Reading an antibody interface with a PqqD family protein

The starting design was an antibody Fv, a heavy and a light variable domain, set against a PqqD family protein. Its heavy CDR3 loop ran along a target strand, heavy CDR2 rested on a hydrophobic patch, and light CDR3 met a short helical stretch. All structures and effects on binding described here were inferred by computation, and none was observed in an experiment.

Target sequence: MKIKKGFILKSVSDKFIVVPVGEEAVNFNGLMTLNKSGKLLFEALQQESTIESLTELVMEKYEIDQRTAKLDVESFVKKLKDKQIIE

Starting design: VH: EVQLVQSGAEVKEPGSSVKVSCKASGGNFRDYVISWVRQAPGQGLEWMGVITIILNTPNYAQKFQGRVTITADESTTTVYMELSSLRSDDTALYYCARAMTEEEGNFWLFLGLDPWGQGTLVTVSS VL: AIRMTQSPSSLSASVGDRVTITCRASQSVNTNLNWYQQKPGKAPKVLIYGASNLQSGVPSRFSGSGSGTDFTLTISRLQPEDFATYYCQQQSFSTSSFGGGTKVEIK

Predicted structure:
Amino acid sequence: MKIKKGFILKSVSDKFIVVPVGEEAVNFNGLMTLNKSGKLLFEALQQESTIESLTELVMEKYEIDQRTAKLDVESFVKKLKDKQIIE
Amino acid sequence: EVQLVQSGAEVKEPGSSVKVSCKASGGNFRDYVISWVRQAPGQGLEWMGVITIILNTPNYAQKFQGRVTITADESTTTVYMELSSLRSDDTALYYCARAMTEEEGNFWLFLGLDPWGQGTLVTVSS
Amino acid sequence: AIRMTQSPSSLSASVGDRVTITCRASQSVNTNLNWYQQKPGKAPKVLIYGASNLQSGVPSRFSGSGSGTDFTLTISRLQPEDFATYYCQQQSFSTSSFGGGTKVEIK
């Protein structure tokens, strides 16, 4: 799974905003806001990724257990899938 | 309560430009999404463009690309629309309108236009 | 650009009638479609947003349905104050367009 080409990340103050561009800007009716952990996952998803690879990344960064990291990653990925942001 | 108050009516010569202001009050200006919509006499609504204030990012209808400029001034909570190279078929009532928004988790969704400004009549003399 | 085709362009109806107005998009807009009412000399007023959500303060005789390309605004029992022009609008992050409008007149 990987972020669709038409979504870019922009930093505004202390927020990170996913902005649709090109064709996706015609199809998407809003913005997505991210915290620092969401930014980490979004950047990793610029390359082909798995739930497992993303879980390992979160565990390394935030010193949390696998179960908690996996649930957070699965929740984040579900949000992206529901809005058709990942392919 | 959000309110949008526009500048007064203008009479312009062909080939000139007009800049209409839209002053917002009653909310957080950074959170506003402001569209410009015009209506020629006896005609339907025509969308011209939008600005997403937090991104300072305008987007324009293809018909107006190259002639329209939408800007915002956070210090005065005012949005501007400038239309250049005016011609007689640009005679219209020009509205600004704010997109309603709804937060859904991490998403900030843009909904219908409410409120609308009172409109600014621009007449381009023949 | 997404073209919105609104039908009919006008209609005549009596108080109490059920009125149906349709809007067709040239490509899918999912549920990103709004309906407006405009009376002469006034700014448009939003009735329905997101295809089917009734705006606060709008009478329940107004309803919207559809997704994708085909959308309908229905007035179940037309009232004297409902004689107006109605517009659909698709809206996304970067673009929007309105239908040509439907003028509802008294028969």
């Amino acid at each position: 799974m990987k972020i669709k080409k038409g979504f870019i990340l922009k930093s505004v103050s202390d927020k990170f905003i996913v902005v649709p561009v090109g064709e996706e800007a015609v199809n998407f009716n809003g913005l997505m806001t991210l915290n620092k952990s969401g930014k980490l996952l979004f950047e990793a998803l610029q390359q082909e990724s798995t739930i497992e690879s993303l879980t390992e990344l979160v565990m390394e960064k935030y010193e949390i257990d696998q179960r908690t990291a996996k649930l957070d990653v699965e929740s984040f990925v579900k949000k992206l899938k529901d809005k058709q942001i990942i392919e | 309560e959000v309110q949008l108050v526009q500048s007064g009516a203008e009479v312009k010569e062909p080939g000139s430009s007009v800049k209409v202001s839209c002053k917002a009050s009653g909310g957080n200006f950074r959170d506003y999404v402001i569209s410009w919509v015009r209506q020629a006499p006896g005609q339907g609504l025509e969308w011209m463009g939008v600005i997403t204030i937090i991104l300072n990012t305008p987007n324009y209808a293809q018909k107006f690309q190259g002639r329209v400029t939408i800007t915002a001034d956070e210090s005065t909570t005012t949005v501007y629309m400038e239309l250049s190279s005016l011609r007689s078929d640009d005679t219209a009532l020009y509205y600004c309108a704010r997109a309603m928004t709804e937060e859904e988790g991490n998403f900030w969704l843009f909904l219908g236009l409410d409120p609308w400004g009172q409109g600014t009549l621009v007449t381009v003399s023949s | 650009a997404i073209r919105m085709t609104q039908s009919p362009s006008s209609l005549s109806a009596s108080v109490g009638d059920r009125v149906t107005i349709t809007c067709r998009a040239s490509q899918s807009v999912n549920t990103n479609l709004n309906w407006y009412q405009q009376k002469p000399g006034k700014a448009p007023k939003v009735l329905i947003y997101g295809a089917s959500n009734l705006q606060s303060g709008v009478p329940s005789r107004f309803s919207g349905s559809g997704s994708g390309t085909d959308f309908t605004l229905t007035i179940s029992r037309l009232q004297p104050e409902d004689f107006a022009t109605y517009y659909c609008q698709q809206q996304s992050f970067s673009t929007s367009s309105f239908g040509g409008g439907t003028k509802v007149e008294i028969k």

Residues are numbered sequentially along each chain, not by an antibody scheme. Heavy Asn106, Trp108 and Phe110 formed backbone-to-backbone hydrogen bonds with target Thr33, Leu31 and Asn29, respectively. Heavy Phe107 sat among target Phe28, Met32, Lys79, Lys83 and Ile85, and heavy Glu104 made a salt bridge to target Lys83. Heavy Ile54 and Leu55 both leaned on target Ile17. Light Phe93 covered target Val19, Pro20 and Leu31, while light Ser92 and Ser94 held the target backbone around Ala25 and Val26.

The first variant combined heavy Trp108Lys with light Gln91Ile, and predicted affinity rose. The lysine kept the tryptophan's backbone bond and contact with target Leu31, which suggests that the large ring was dispensable. Light residue 91 only grazed target Asn29 before and after. A few neighbouring contacts were lost, so the contacts do not explain the gain. This variant became the parent sequence, the best design so far and the base for further swaps.

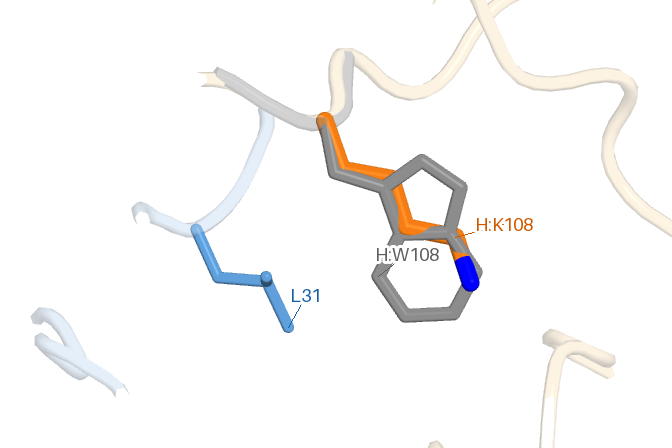
Heavy Trp108Lys beside target Leu31, with the old side chain in gray, the new one in orange and the target in blue. Throughout, dashed lines are the polar contacts of just the one model drawn; some don't hold up in repeat predictions, and the text doesn't count them.

Light Asn30Gly with light Ser96Gly came out far behind in the prediction. Light residue 30 went from brushing target Asn27 to brushing target Gln84, while light residue 96 had no lasting contact in either form. The antibody shifted on the target, and heavy Glu104 traded target Lys83 for Lys79. Glycine frees the backbone and may have loosened a loop, but this pair could not show which swap mattered. The parent sequence was kept.

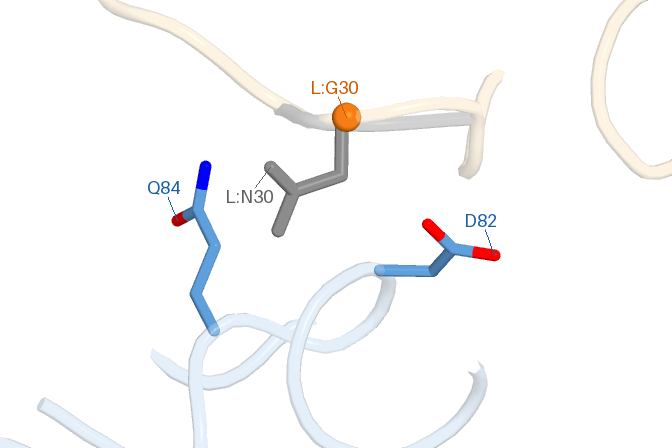
Light Asn30Gly with target Asp82 and Gln84, the old binder laid onto the new pose.

With heavy Glu104Trp and light Phe93Trp, predicted affinity fell sharply. The heavy tryptophan lay against target Asp82 and Lys83 but had no charge to sustain the salt bridge. The light tryptophan gained a hydrogen bond to the backbone of target Pro20, yet both it and light Ser94 lost their backbone bonds to target Ala25. The missing charge, a crowded light CDR3, or both could have been responsible. Neither swap was retained.

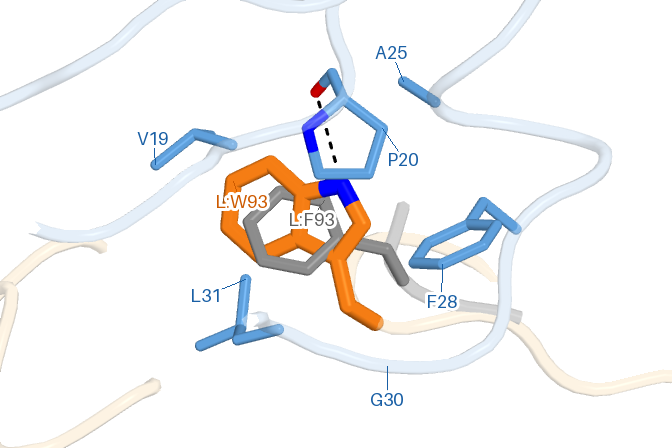
Light Phe93Trp among target Val19, Pro20, Ala25, Phe28 and Leu31.

Heavy Thr57Gln together with heavy Leu109Lys was predicted to bind better. The longer glutamine turned a faint contact with target Lys10 into a hydrogen bond. The new lysine settled against target Asn29, which the leucine had only skimmed. Nearby, heavy Phe107 left target Lys79 and Ile85 for Gly30 and Leu31, and heavy Phe110 regained target Leu31. A closer fit along the strand is a plausible reason, though neither swap can be credited alone. Both entered the parent sequence.

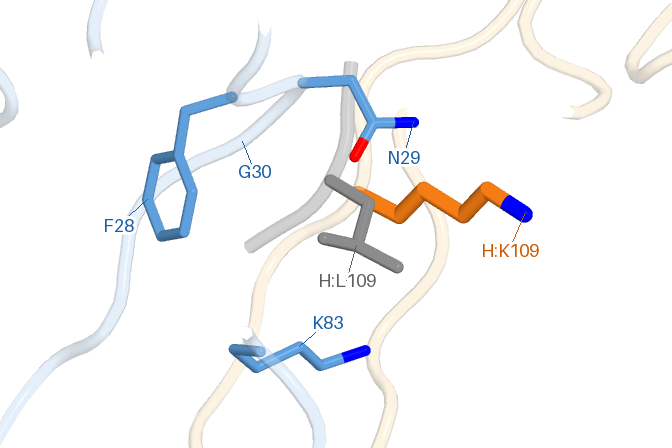
Heavy Leu109Lys with target Phe28, Asn29, Gly30 and Lys83.

The single swap heavy Tyr32Leu was predicted to be harmless, with no gain either. Neither side chain at this CDR1 position made lasting contact with the target, which probably explains the indifference. The parent sequence kept its tyrosine.

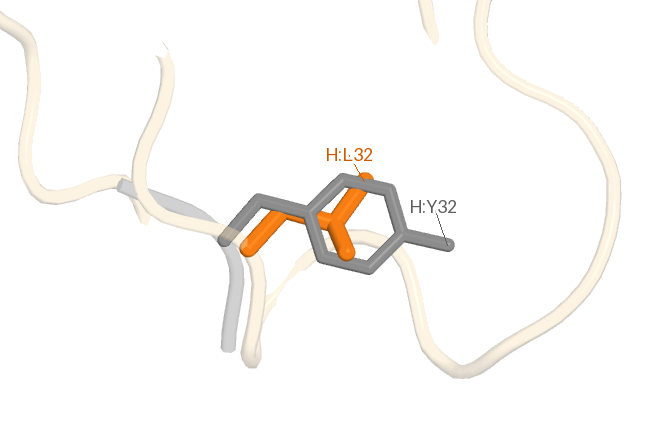
Heavy Tyr32Leu, with no target residue near enough to draw.

Heavy Arg30Ile plus light Thr95Val left predicted affinity about level. The arginine had only brushed target Val12 and Ser13, so the isoleucine gave up little by losing them. The valine touched target Val26 more lightly than the threonine had, and light Ser94 let go of target Ala25. New contacts, including heavy Thr52 against target Leu31, may have compensated. The pair was not carried forward.

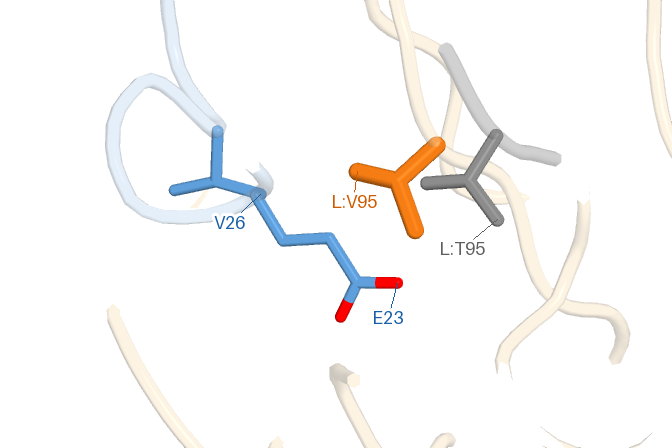
Light Thr95Val beside target Glu23 and Val26.

The variant with heavy Phe107Thr and heavy Phe110Thr was predicted to bind far worse. Heavy Phe107 had nestled among target Phe28, Gly30, Leu31, Met32 and Lys83, all of which threonine scarcely reached. Heavy Thr110 still hydrogen-bonded to target Asn29 but no longer covered the stretch from there to Leu31. The salt bridge from heavy Glu104 also disappeared. Small polar side chains presumably could not bury the surface that the rings had covered, and the parent sequence stood.

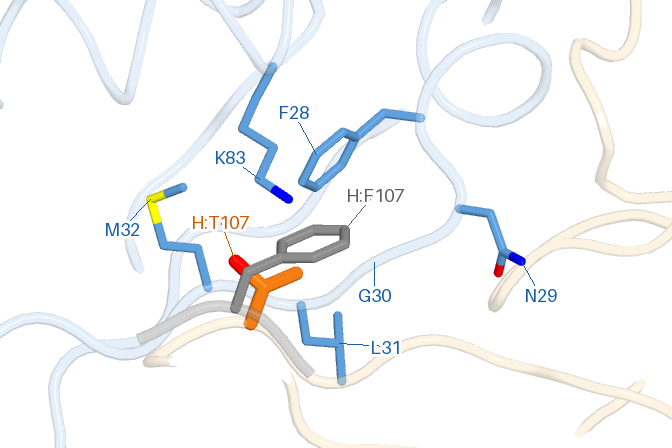
Heavy Phe107Thr with target Phe28 through Met32 and Lys83.

Predicted affinity fell with heavy Asn106Asp and heavy Lys108Leu. The aspartate gained a salt bridge to target Lys79 but lost the asparagine's contact with target Met32 and its side-chain bond to the backbone of target Thr33. Unlike asparagine, a charged aspartate side chain cannot donate a hydrogen bond. The leucine kept the backbone bond to target Leu31, although it may still have contributed to the decline. Both swaps were dropped.

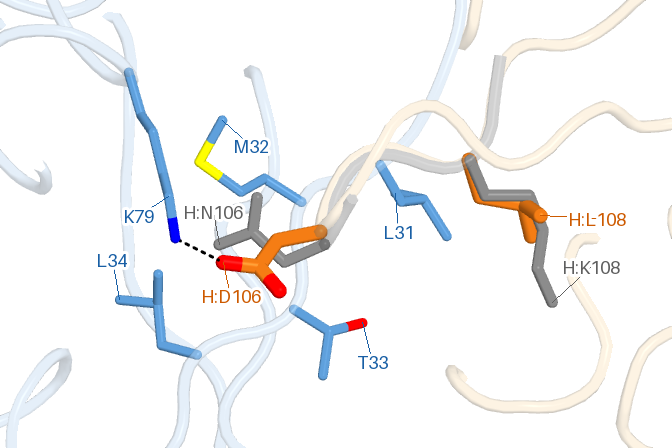
Heavy Asn106Asp and Lys108Leu with target Leu31 through Leu34 and Lys79.

Heavy Asn106Glu with light Asn32Asp came out about even in the prediction. Glutamate gave up the same contacts as aspartate had at heavy position 106 and also bridged to target Lys79, but its longer chain additionally lay against that lysine and target Thr33. This may have balanced the exchange. Light Asp32 preserved the hydrogen bond and close contact with target Asn29. The parent sequence was unchanged.

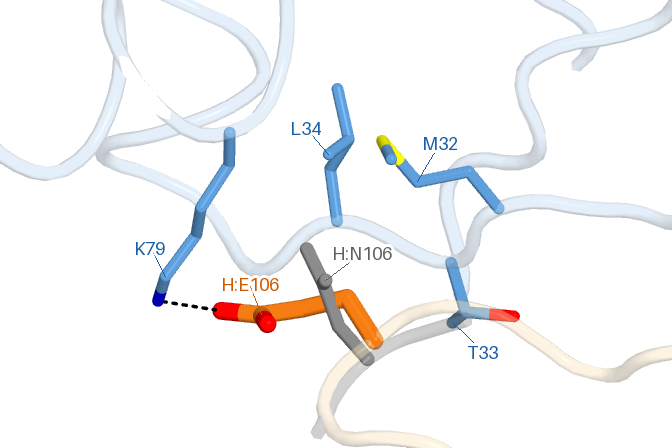
Heavy Asn106Glu with target Met32, Thr33, Leu34 and Lys79.

Heavy Glu103Tyr made little difference to predicted affinity. Although this position lay in CDR3, neither residue engaged the target steadily, in contrast to heavy Glu104 next door. Some light CDR3 hydrogen bonds to target Ala25 and Val26 vanished without evident cost. The swap was not adopted.

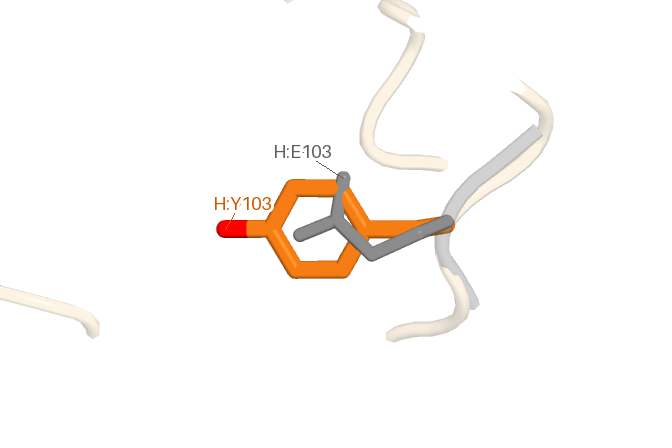
Heavy Glu103Tyr, with no target residue within drawing distance.

Together, heavy Ile54Lys and light Phe93His were predicted to be harmful. The lysine abandoned target Ile17 and merely grazed target Val12. The histidine retained target Pro20, Leu31 and the backbone bond to Phe28, but exchanged target Val19 for Gly30, and light Ser92 and Ser94 lost their bonds to target Ala25. Each swap put a more polar group at a hydrophobic surface, so either could have been costly. Neither was kept.

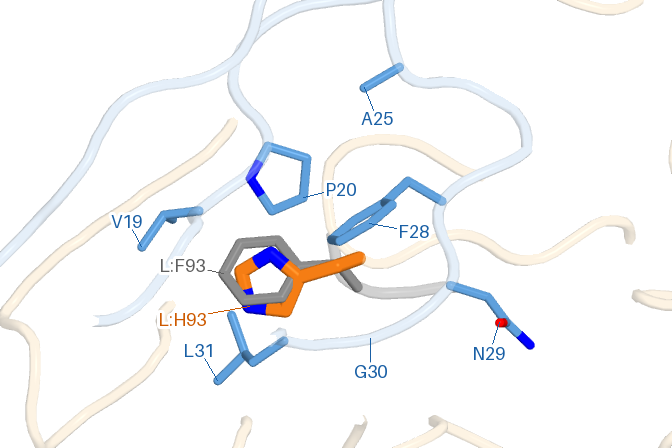
Light Phe93His among target Val19, Pro20, Phe28, Gly30 and Leu31.

Heavy Arg30Gly paired with heavy Phe107Ile finished far behind the parent sequence in the prediction. Isoleucine still met target Met32 and Lys83 but lost Phe28, Gly30 and Leu31, suggesting that a branched hydrophobic group could not stand in for a broad ring. The glycine removed only faint contacts with target Val12 and Ser13, though it might also have loosened heavy CDR1. The variant was set aside.

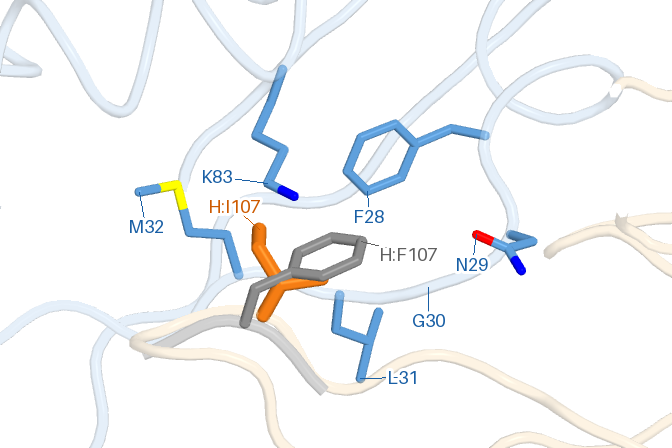
Heavy Phe107Ile with target Phe28 through Met32 and Lys83.

On its own, heavy Phe107Ala was predicted to bind worse. Alanine kept only glancing contact with target Leu31, Met32 and Lys83, and heavy Phe110 lost its hold on target Asn29 and Leu31. The ring therefore seemed to brace the loop as well as cover the target, and it stayed in the parent sequence. The drop was smaller than with the threonine or isoleucine pairs, so their partner swaps or their branched shapes may have added harm.

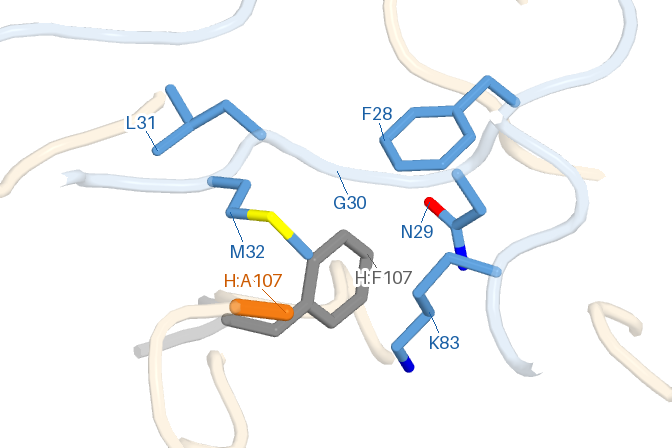
Heavy Phe107Ala with target Phe28 through Met32 and Lys83.

Light Ser96Gly, this time alone, came out ahead in the prediction. Neither residue had lasting target contact, and the only new interaction lay on the other chain, between the backbone of heavy Leu55 and target Lys10. The local contacts do not explain the benefit, which may have come through loop shape. The result casts suspicion on light Asn30Gly in the earlier pairing, although the parent sequence had changed since then. The glycine at light position 96 was carried forward.

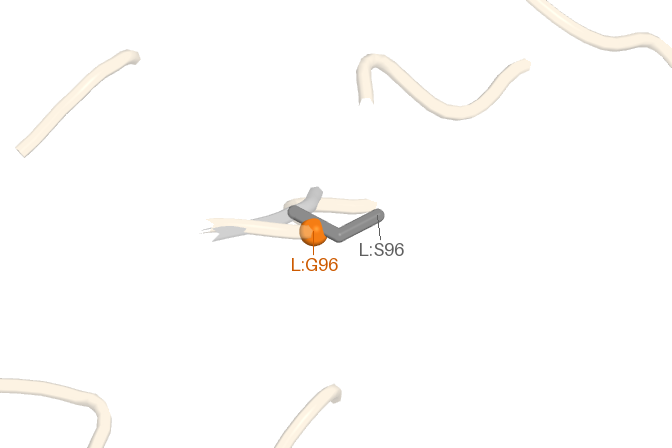
Light Ser96Gly, with no target residue close enough to show.

For heavy Leu55Phe with light Phe93Trp, predicted affinity fell steeply. The heavy phenylalanine kept target Ile17 and reached Val12 and Leu31, but lost target Val19 and the backbone bond to Lys10, while heavy Ile54 came off target Ile17. The light tryptophan again bonded to target Pro20, and light Ser94 again lost its backbone bond to target Ala25. Extra bulk may have disturbed both loops, but neither swap was tested alone. The parent sequence remained in place.

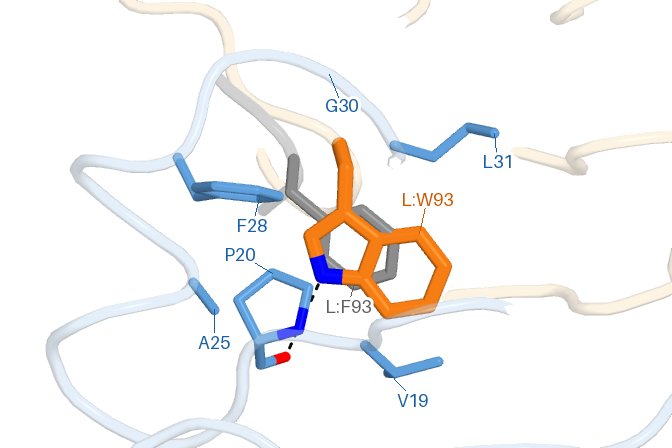
Light Phe93Trp with target Val19, Pro20, Ala25, Phe28 and Leu31.

Heavy Lys109Asp was predicted to be very harmful. Where the lysine had rested against target Asn29, the aspartate formed salt bridges with target Lys79 and Lys83. The antibody moved, heavy Glu104 lost its own bridge to target Lys83, and light Phe93 left target Val19. The new charge apparently drew the loop toward the lysines at the expense of the wider fit, so an attractive local pairing was a poor guide to the whole. The swap was discarded.

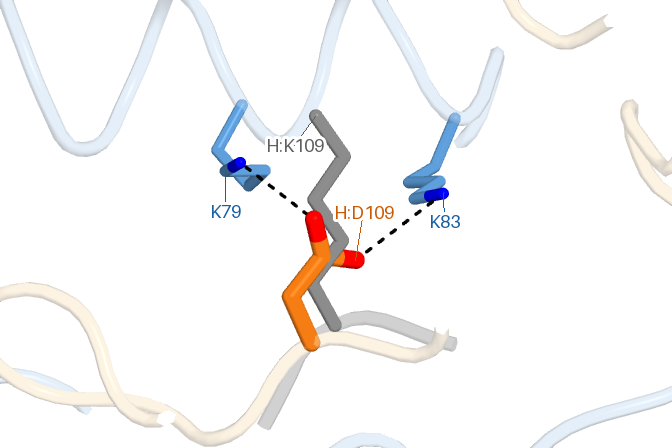
Heavy Lys109Asp with target Lys79 and Lys83, the old binder laid onto the new pose.

The best design overall carried heavy Thr57Gln, Trp108Lys and Leu109Lys with light Gln91Ile and Ser96Gly. It was predicted to bind far better than the start, and its interface was modelled with confidence, although the bond from heavy Gln57 to target Lys10 no longer appeared.

Final design: VH: EVQLVQSGAEVKEPGSSVKVSCKASGGNFRDYVISWVRQAPGQGLEWMGVITIILNQPNYAQKFQGRVTITADESTTTVYMELSSLRSDDTALYYCARAMTEEEGNFKKFLGLDPWGQGTLVTVSS VL: AIRMTQSPSSLSASVGDRVTITCRASQSVNTNLNWYQQKPGKAPKVLIYGASNLQSGVPSRFSGSGSGTDFTLTISRLQPEDFATYYCQQISFSTGSFGGGTKVEIK

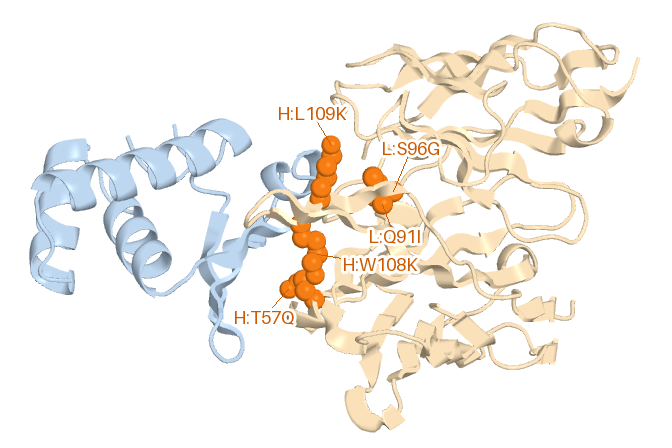
The whole final complex, with the target in pale blue, the binder in pale orange and side chains that differ from the start as orange spheres.

Against this target, the predictions favored a heavy CDR3 that paired its backbone with target Asn29, Leu31 and Thr33 and presented phenylalanines at heavy positions 107 and 110, with the clearest evidence for 107. They also favored keeping heavy Ile54, heavy Leu55 and light Phe93 on the hydrophobic surface around target Ile17, Val19 and Pro20, and an acid at heavy 104 facing target Lys83, though these lessons came from paired swaps. Asparagine or glutamate suited heavy 106, lysine suited heavy 108 and 109, and asparagine or aspartate at light 32 served target Asn29. Glycine helped at light 96 without touching the target.

The predictions argued most directly against shrinking heavy Phe107 or placing aspartate at heavy 109. Less directly, they disfavored tryptophan or histidine at light 93, added charge or bulk at heavy 54 and 55, and glycine at light 30. The predicted gains came from keeping the phenylalanine anchors and the strand pairing while adjusting the residues around them.